# Mutations in a minibinder against a Chryseobacterium group outer membrane protein

Target, an outer membrane protein beta-barrel domain-containing protein (possibly a single domain of it): MKNFVLIIALSFSSFVNAQIGNKKDWAIIGSIICTRLELTIMNDKSFLSFGPKIPLNENNYVSLRGHFNWWDTPERKFIVIPELDYFYKVADFKEKSMITNLYTGAGITPYAVSPKFGIVFYHFISAESGYNIEYEPYKYFSTSGFRFSLGFNLVF

Starting binder, 91 residues: SEEEEYEFAIFMYELYIELLKIQYEVVKEAVKEKKRRLNGPGPSPEAKKKQKKILKEMIKFYKKVLKKIKKEIKEAEEELEEVKEKKAANN

In silico complex, binder last:
């Protein structure tokens, strides 16, 4: 809880401070906000995904991501799909293999609920698989179905 | 081969540690910048007072982030040394 509140408060404070004008603040916000930076496929649509990973304790964390697409739509529209996830680290493999840990979780977008499972390699590379259980179609396409994300997970 | 697996693991750990060190330096420079602004002039006494509160909270948070990154670097370096020791023992 303390870390969650602190990250949200600081993200807001960084945004406010950026408005009063220091370009280095954008680099700092980027390095904090982009603790997850991923390529995501939802069914047959691809996204650039990024956002903060907020640890609650050693094994539990919350993630807030945006999924962005401006290149893979029929109308060439800029698409943003926000997602809020809860994740649990189900296994932790200290050092002896390329796999650092396994995690499971579930998240929600405005359009779907998505159970997920992921593998972290060497602490910072993640491969995440899941399934979008759609309850509301996005305006331009369905997000229902298999999803996959591959990318980087930097840590606090 | 097993030797190649150890060498790849060492490479990946070294890359991870370098990325963390870069992150550390970026946040460290942010702390320096915020401390400088904390001691600098503001547009008005009222605006400066509010700005100081925000800057103090940002500095506090960034220092916590630095501590976390430092801990992660130390842990990753220990894991890297274990992989190197296993490589040496396998030869």
């Amino acid at each position: 809880m303390k870390n969650f509140v602190l990250i949200i408060a600081l993200s807001f404070s960084s945004f406010v401070n950026a408005q009063i004008g220091n370009k280095k603040d954008w680099a700092i916000i980027g390095s904090i906000i982009c603790t997850r930076l991923e390529l995501t496929i939802m069914n047959d649509k691809s996204f650039l995904s990024f956002g903060p990973k907020i640890p609650l304790n050693e094994n539990n964390y919350v993630s807030l991501r945006g999924h962005f697409n401006w290149w893979d739509t029929p109308e060439r529209k800029f698409i943003v799909i926000p997602e809020l996830d809860y994740f649990y680290k189900v296994a932790d493999f200290k050092e002896k293999s390329m796999i650092t840990n396994l995690y499971t979780g579930a998240g929600i977008t405005p359009y779907a609920v998505s159970p997920k499972f992921g593998i972290v390699f060497y602490h910072f590379i993640s491969a995440e698989s899941g399934y979008n259980i759609e309850y509301e179609p996005y305006k331009y396409f369905s997000t229902s179905g298999f999803r996959f994300s591959l990318g980087f997970n930097l840590v606090f | 081969s097993e030797e190649e697996e150890y060498e790849f693991a060492i490479f990946m750990y070294e890359l991870y540690i370098e990325l963390l060190k870069i992150q550390y330096e970026v946040v460290k420079e942010a702390v320096k910048e915020k401390k400088r602004r904390l001691n600098g002039p503001g547009p008005s006494p009222e605006a400066k007072k509010k700005q100081k509160k925000i800057l103090k909270e940002m500095i506090k948070f960034y220092k916590k982030v630095l501590k976390k990154i430092k801990k992660e670097i130390k842990e990753a370096e220990e894991e890297l040394e274990e992989v190197k020791e296993k490589k040496a023992a396998n030869n």

The site was largely hydrophobic. Binder helix 1 lay against target Tyr122, His123 and Phe124 and extended to target Asp25 and Ile28, while helix 2 met target Leu6, Ile7, Leu10, Val155 and Phe156. All structures and binding changes were computed predictions, not measurements. Each round was compared with the template, the best design up to that point.

1. For the Tyr16Trp/Val26Tyr/Glu33Leu variant, predicted affinity declined. In helix 1 of the template, Tyr16 rested against target His123 and Phe124, Val26 grazed target Ala27 and Ile28, and Glu33 hydrogen-bonded to target Asn22. The variant could not be placed reliably, and the loss could not be assigned to any one mutation.

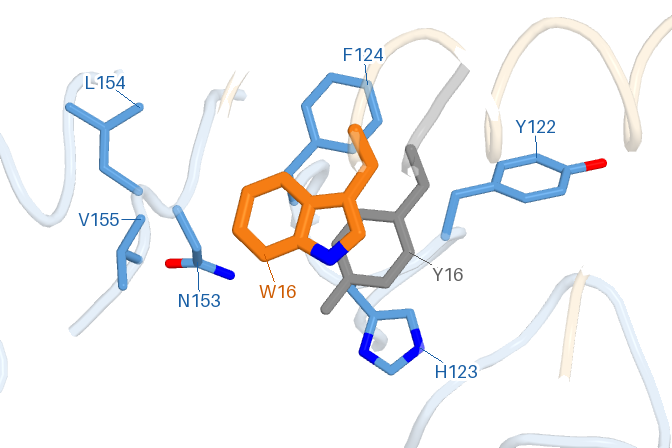
Tyr16Trp near target His123 and Phe124, with the old side chain gray, the new one orange and target residues blue. Here and below, any dashes link polar atoms that lie close in one sampled model; a bond that most other predictions lack is treated as absent in the text.

2. With Phe61Tyr, the binder was predicted to hold the target about as firmly. In helix 2, Phe61 had contacted target Leu6, Ile7 and Leu10, whereas Tyr61 kept only Leu10. An added hydroxyl seemed tolerable beside this aliphatic patch but offered no advantage, and the template was unchanged.

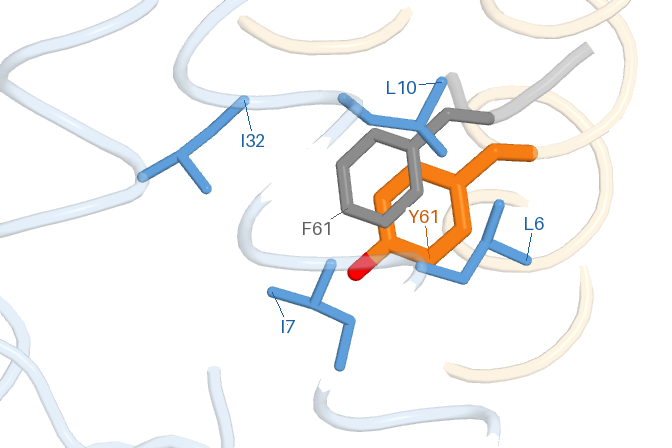
Phe61Tyr with target Leu6, Ile7, Leu10 and Ile32.

3. Tyr13Lys/Tyr16Gln/Glu79Gln was evaluated next and gave a far looser predicted binder than the template. Binder Tyr13 had lain against target Tyr122, Tyr16 against target His123 and Phe124, and Glu79, in helix 2, had hydrogen-bonded to that histidine. No dependable binding mode emerged. Removing aromatic rings from an aromatic patch was a plausible cause, although the mutations were not separated.

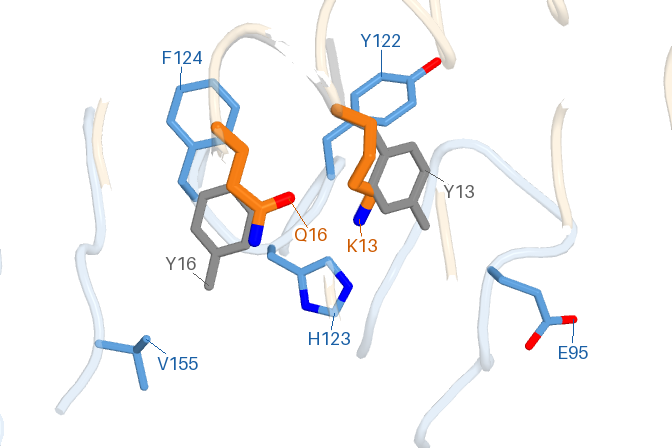
Tyr16Gln and Tyr13Lys laid onto the template's pose, near target Tyr122, His123 and Phe124.

4. The Tyr13Glu/Glu33Asp variant bound the target worse in the prediction. It put a carboxylate where binder Tyr13 had met target Tyr122 and shortened the side chain that had reached target Asn22. Either change could have contributed, and the modelled complex was too uncertain to distinguish them.

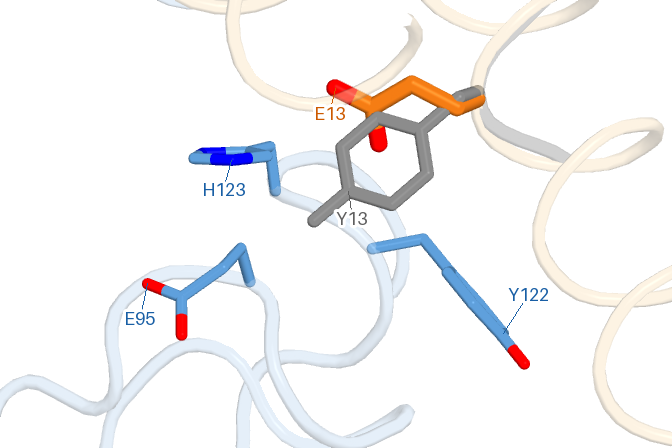
Tyr13Glu laid onto the template's pose, near target Glu95, Tyr122 and His123.

5. For the Glu33Val/Ile69Leu variant, computed affinity held roughly steady. Binder Val33 lost the hydrogen bond to target Asn22 and found no stable partner. In helix 2, Leu69 settled against target Phe156, which isoleucine had only brushed, and binder Val26 gained packing with target Ile28. The hydrogen bond may have mattered little, or the new packing may have offset its loss. Neither mutation was retained.

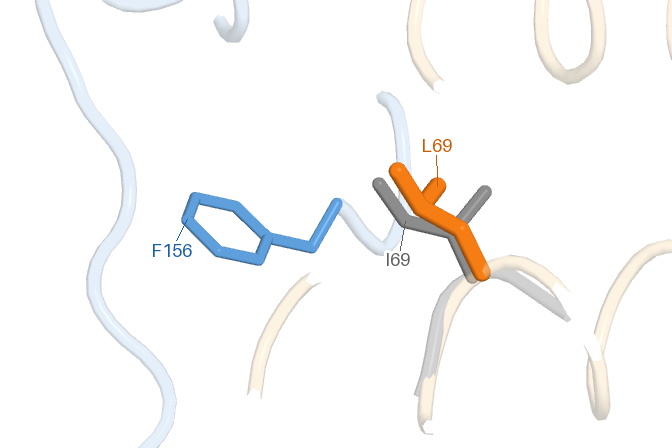
Ile69Leu beside target Phe156, with the template laid onto the new pose.

6. With Tyr16Thr, the binder was predicted to hold the target far less firmly. No reliable placement was found, and this single mutation isolated the importance of binder position 16. Threonine, short and beta-branched, probably could not cover target His123 and Phe124 as the tyrosine ring had, and it is also less favorable in a helix.

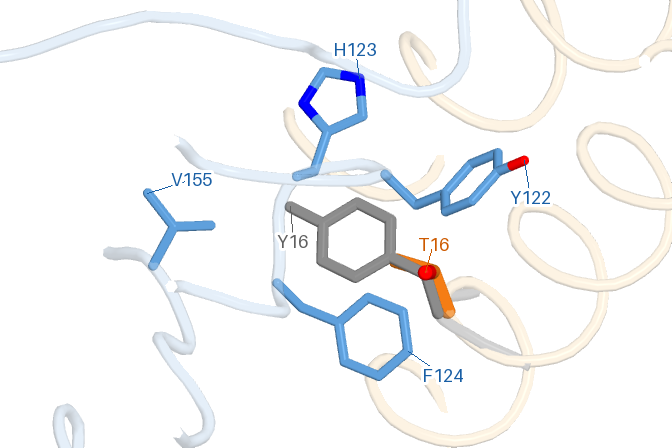
Tyr16Thr laid onto the template's pose, near target His123 and Phe124.

7. Evaluation of Tyr16Thr/Glu33Leu/Glu72Ile gave a much looser predicted binder than the template. Besides replacing Tyr16, it substituted hydrophobic residues for the glutamates that had contacted target Asn22 and Val155. The new contacts could not be established. Tyr16Thr alone had caused a large loss, and the accompanying mutations did not rescue it.

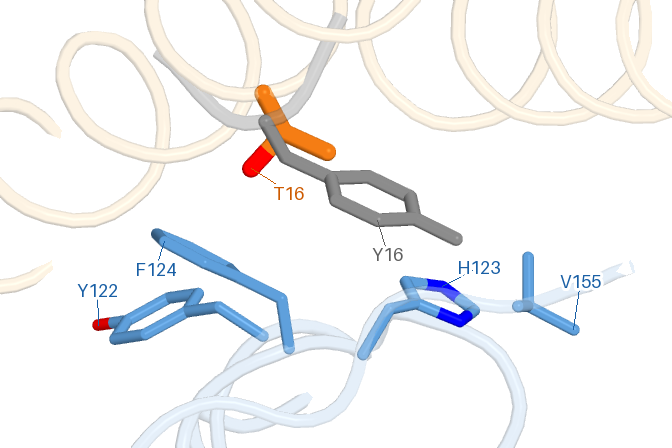
Tyr16Thr from the triple variant laid onto the template's pose, with target Tyr122, His123, Phe124 and Val155.

8. The Met12Ile/Gln23Phe variant was computed to bind worse. In helix 1, Met12 had lain against target Tyr122 and Phe124, while Gln23 had lightly touched target Ser31, Leu154 and Val155. Branching at position 12 or bulk at position 23 might have fitted poorly, but no trustworthy complex was available to decide.

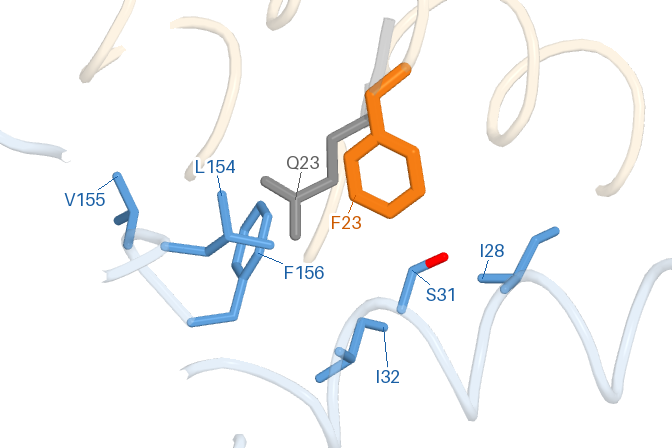
Gln23Phe near target Ser31, Leu154 and Val155.

9. For the Lys63Glu variant, predicted affinity was essentially unchanged. This helix 2 position made no persistent target contact with either side chain, which probably explained why the charge reversal was tolerated. The starting design remained the template.

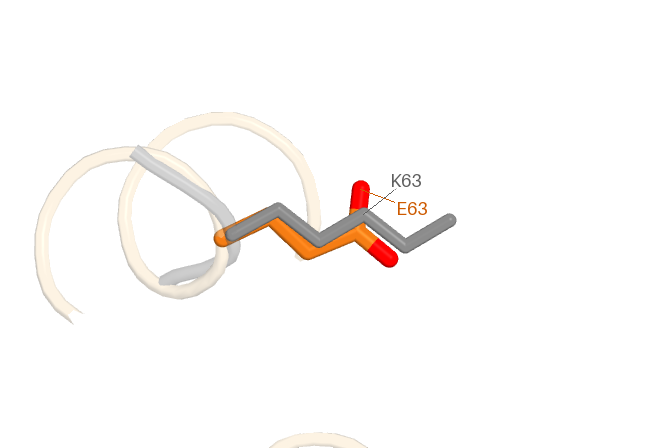
Lys63Glu with the template laid onto the new pose and no target residue close enough to draw.

10. With Lys34Arg/Val65Met, the modelled binder held the target more firmly. Arg34 in helix 1 preserved the salt bridge to target Asp25, and Met65 in helix 2 stayed against target Phe156. The binder shifted, bringing its Tyr16 onto target Leu154 and its Met58 onto target Gln19, while its Gln23 hydrogen-bonded to the backbone of target Val155. The longer side chains may have allowed better seating, though neither could be credited alone. Both were carried forward.

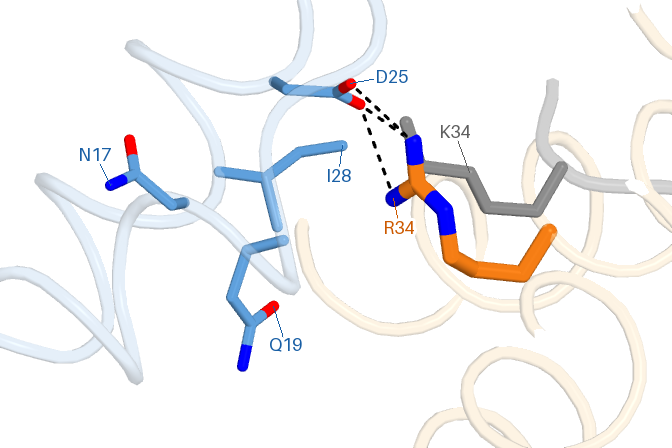
Lys34Arg with target Asn17, Gln19, Asp25 and Ile28.

11. Ala30Val/Lys63Glu/Met65Val yielded a looser predicted binder than the new template. Binder positions 30 and 65 still met target Ile28 and Phe156, respectively, and position 63 remained free. The binder moved, gaining contacts with target Leu10 but losing, among others, those of its Glu33 with target Asn22 and its Ile69 with target Val155. Since Lys63Glu had been neutral earlier, the reversion at 65 or the added bulk at 30 was the likelier cause.

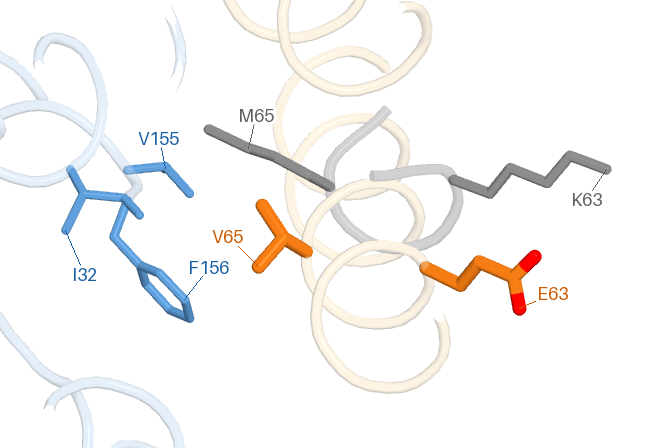
Met65Val and Lys63Glu, shown with target Ile32, Val155 and Phe156.

12. The Val26Phe variant was predicted to bind better. In helix 1, valine had scarcely reached target Ile28 and Ser31, whereas phenylalanine lay across target Trp26, Ala27, Gly30, Ser31 and Cys34. The small residues on this target helix probably left a shallow surface suited to a flat ring. As the binder shifted, its Leu20 gained target Leu154 and its Gln23 packed against target Cys34 and Val155, although its Lys68 left target Phe156. This variant became the template.

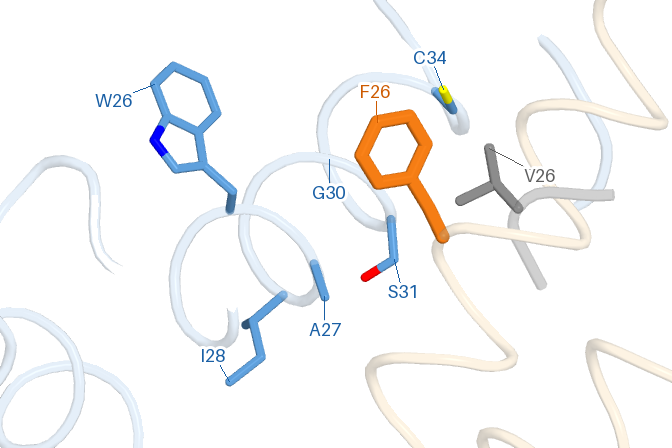
Val26Phe with target Trp26, Ala27, Gly30, Ser31 and Cys34.

13. For the Glu82His variant, computed affinity fell. Glu82, late in helix 2, had no lasting target contact, and histidine only skimmed target Glu95, so local contacts did not explain the result. Elsewhere, binder Ala9 and Gln23 lost packing, and binder Glu33 approached the like charge of target Asp25. The mutation was not kept.

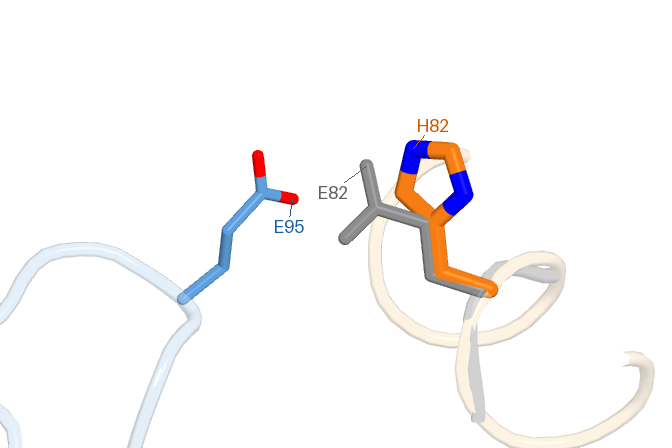
Glu82His near target Glu95, with the template laid onto the new pose.

14. With Leu19Phe/Phe26Trp/Arg34Leu, the binder was expected to hold the target more firmly. In helix 1, Phe19 kept leucine's contacts with target Phe124 and Leu154 and added target Ala9 and Phe152. Binder Trp26 covered the same residues as phenylalanine, and Leu34 lay against target Ile28, as Arg34 had by this stage. Binder Arg37 formed a salt bridge with target Asp25, Phe61 reached target Ile32, and Tyr62 hydrogen-bonded to the backbone of target Ile28. Greater hydrophobic burial plausibly helped, but no mutation was isolated. All three entered the template.

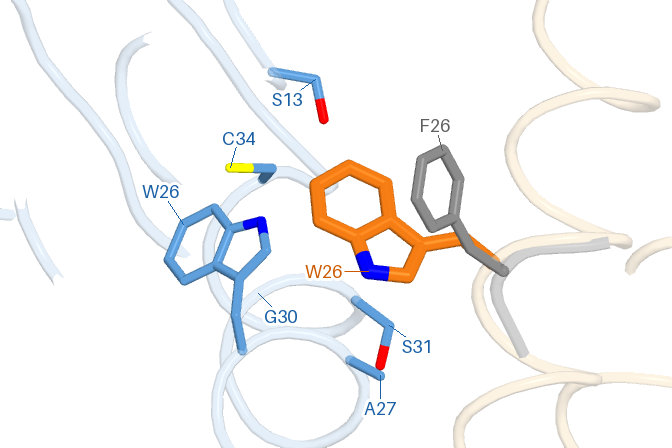
Phe26Trp near target Trp26, Gly30, Ser31 and Cys34, with the previous template laid onto the new pose.

15. Met58Ile/Lys68Ile produced a looser predicted binder than the template. In helix 2, Met58 had grazed target Ile28, and Ile58 instead contacted target Leu10. Binder Lys68 had lain along target Val155 and hydrogen-bonded to the backbone of target Phe156, whereas Ile68 only packed against Phe156. Binder Gln23, Trp26 and Phe61 also lost contacts. Removing an amine near the end of the target chain may have been costly, but Met58Ile could have shared responsibility.

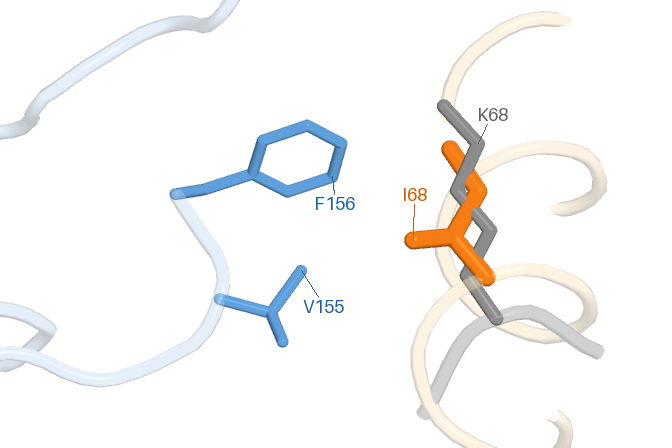
Lys68Ile beside target Val155 and Phe156.

The best design came from round 14. It carried Leu19Phe/Val26Trp/Lys34Leu/Val65Met relative to the starting binder and was predicted to bind far better, with a confidently modelled interface.

Final binder: SEEEEYEFAIFMYELYIEFLKIQYEWVKEAVKELKRRLNGPGPSPEAKKKQKKILKEMIKFYKKMLKKIKKEIKEAEEELEEVKEKKAANN

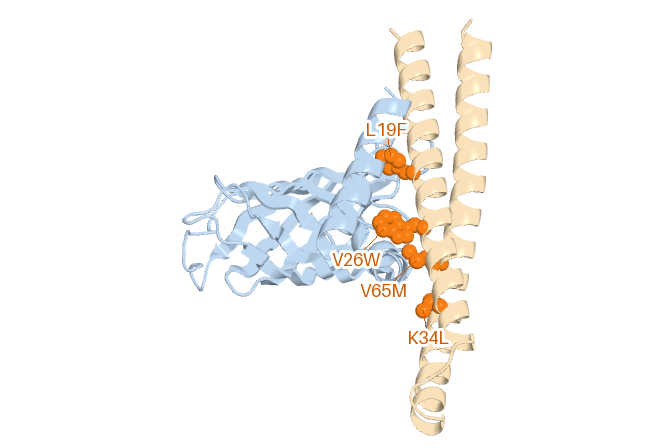
The final complex, with the target pale blue, the binder pale orange and side chains that differ from the start as orange spheres.

Overall, the predictions favored an aromatic face on binder helix 1. The clearest evidence supported tyrosine at position 16, against target His123, Phe124 and Leu154, and a large ring at 26, over target Gly30 and Ser31. Phe19, Leu34 and Met65 of the binder were supported only in combinations, as was keeping Met12 and Tyr13 beside target Tyr122. Around this hydrophobic core, the favored design placed binder Arg37 against target Asp25 and used Gln23, Tyr62 and Lys68 to hydrogen-bond to the target backbone. The predictions argued most directly against threonine at 16 and histidine at 82. Less certainly, they disfavored charged residues at 13 and combinations that replaced Gln23 or Lys68 with purely hydrophobic side chains.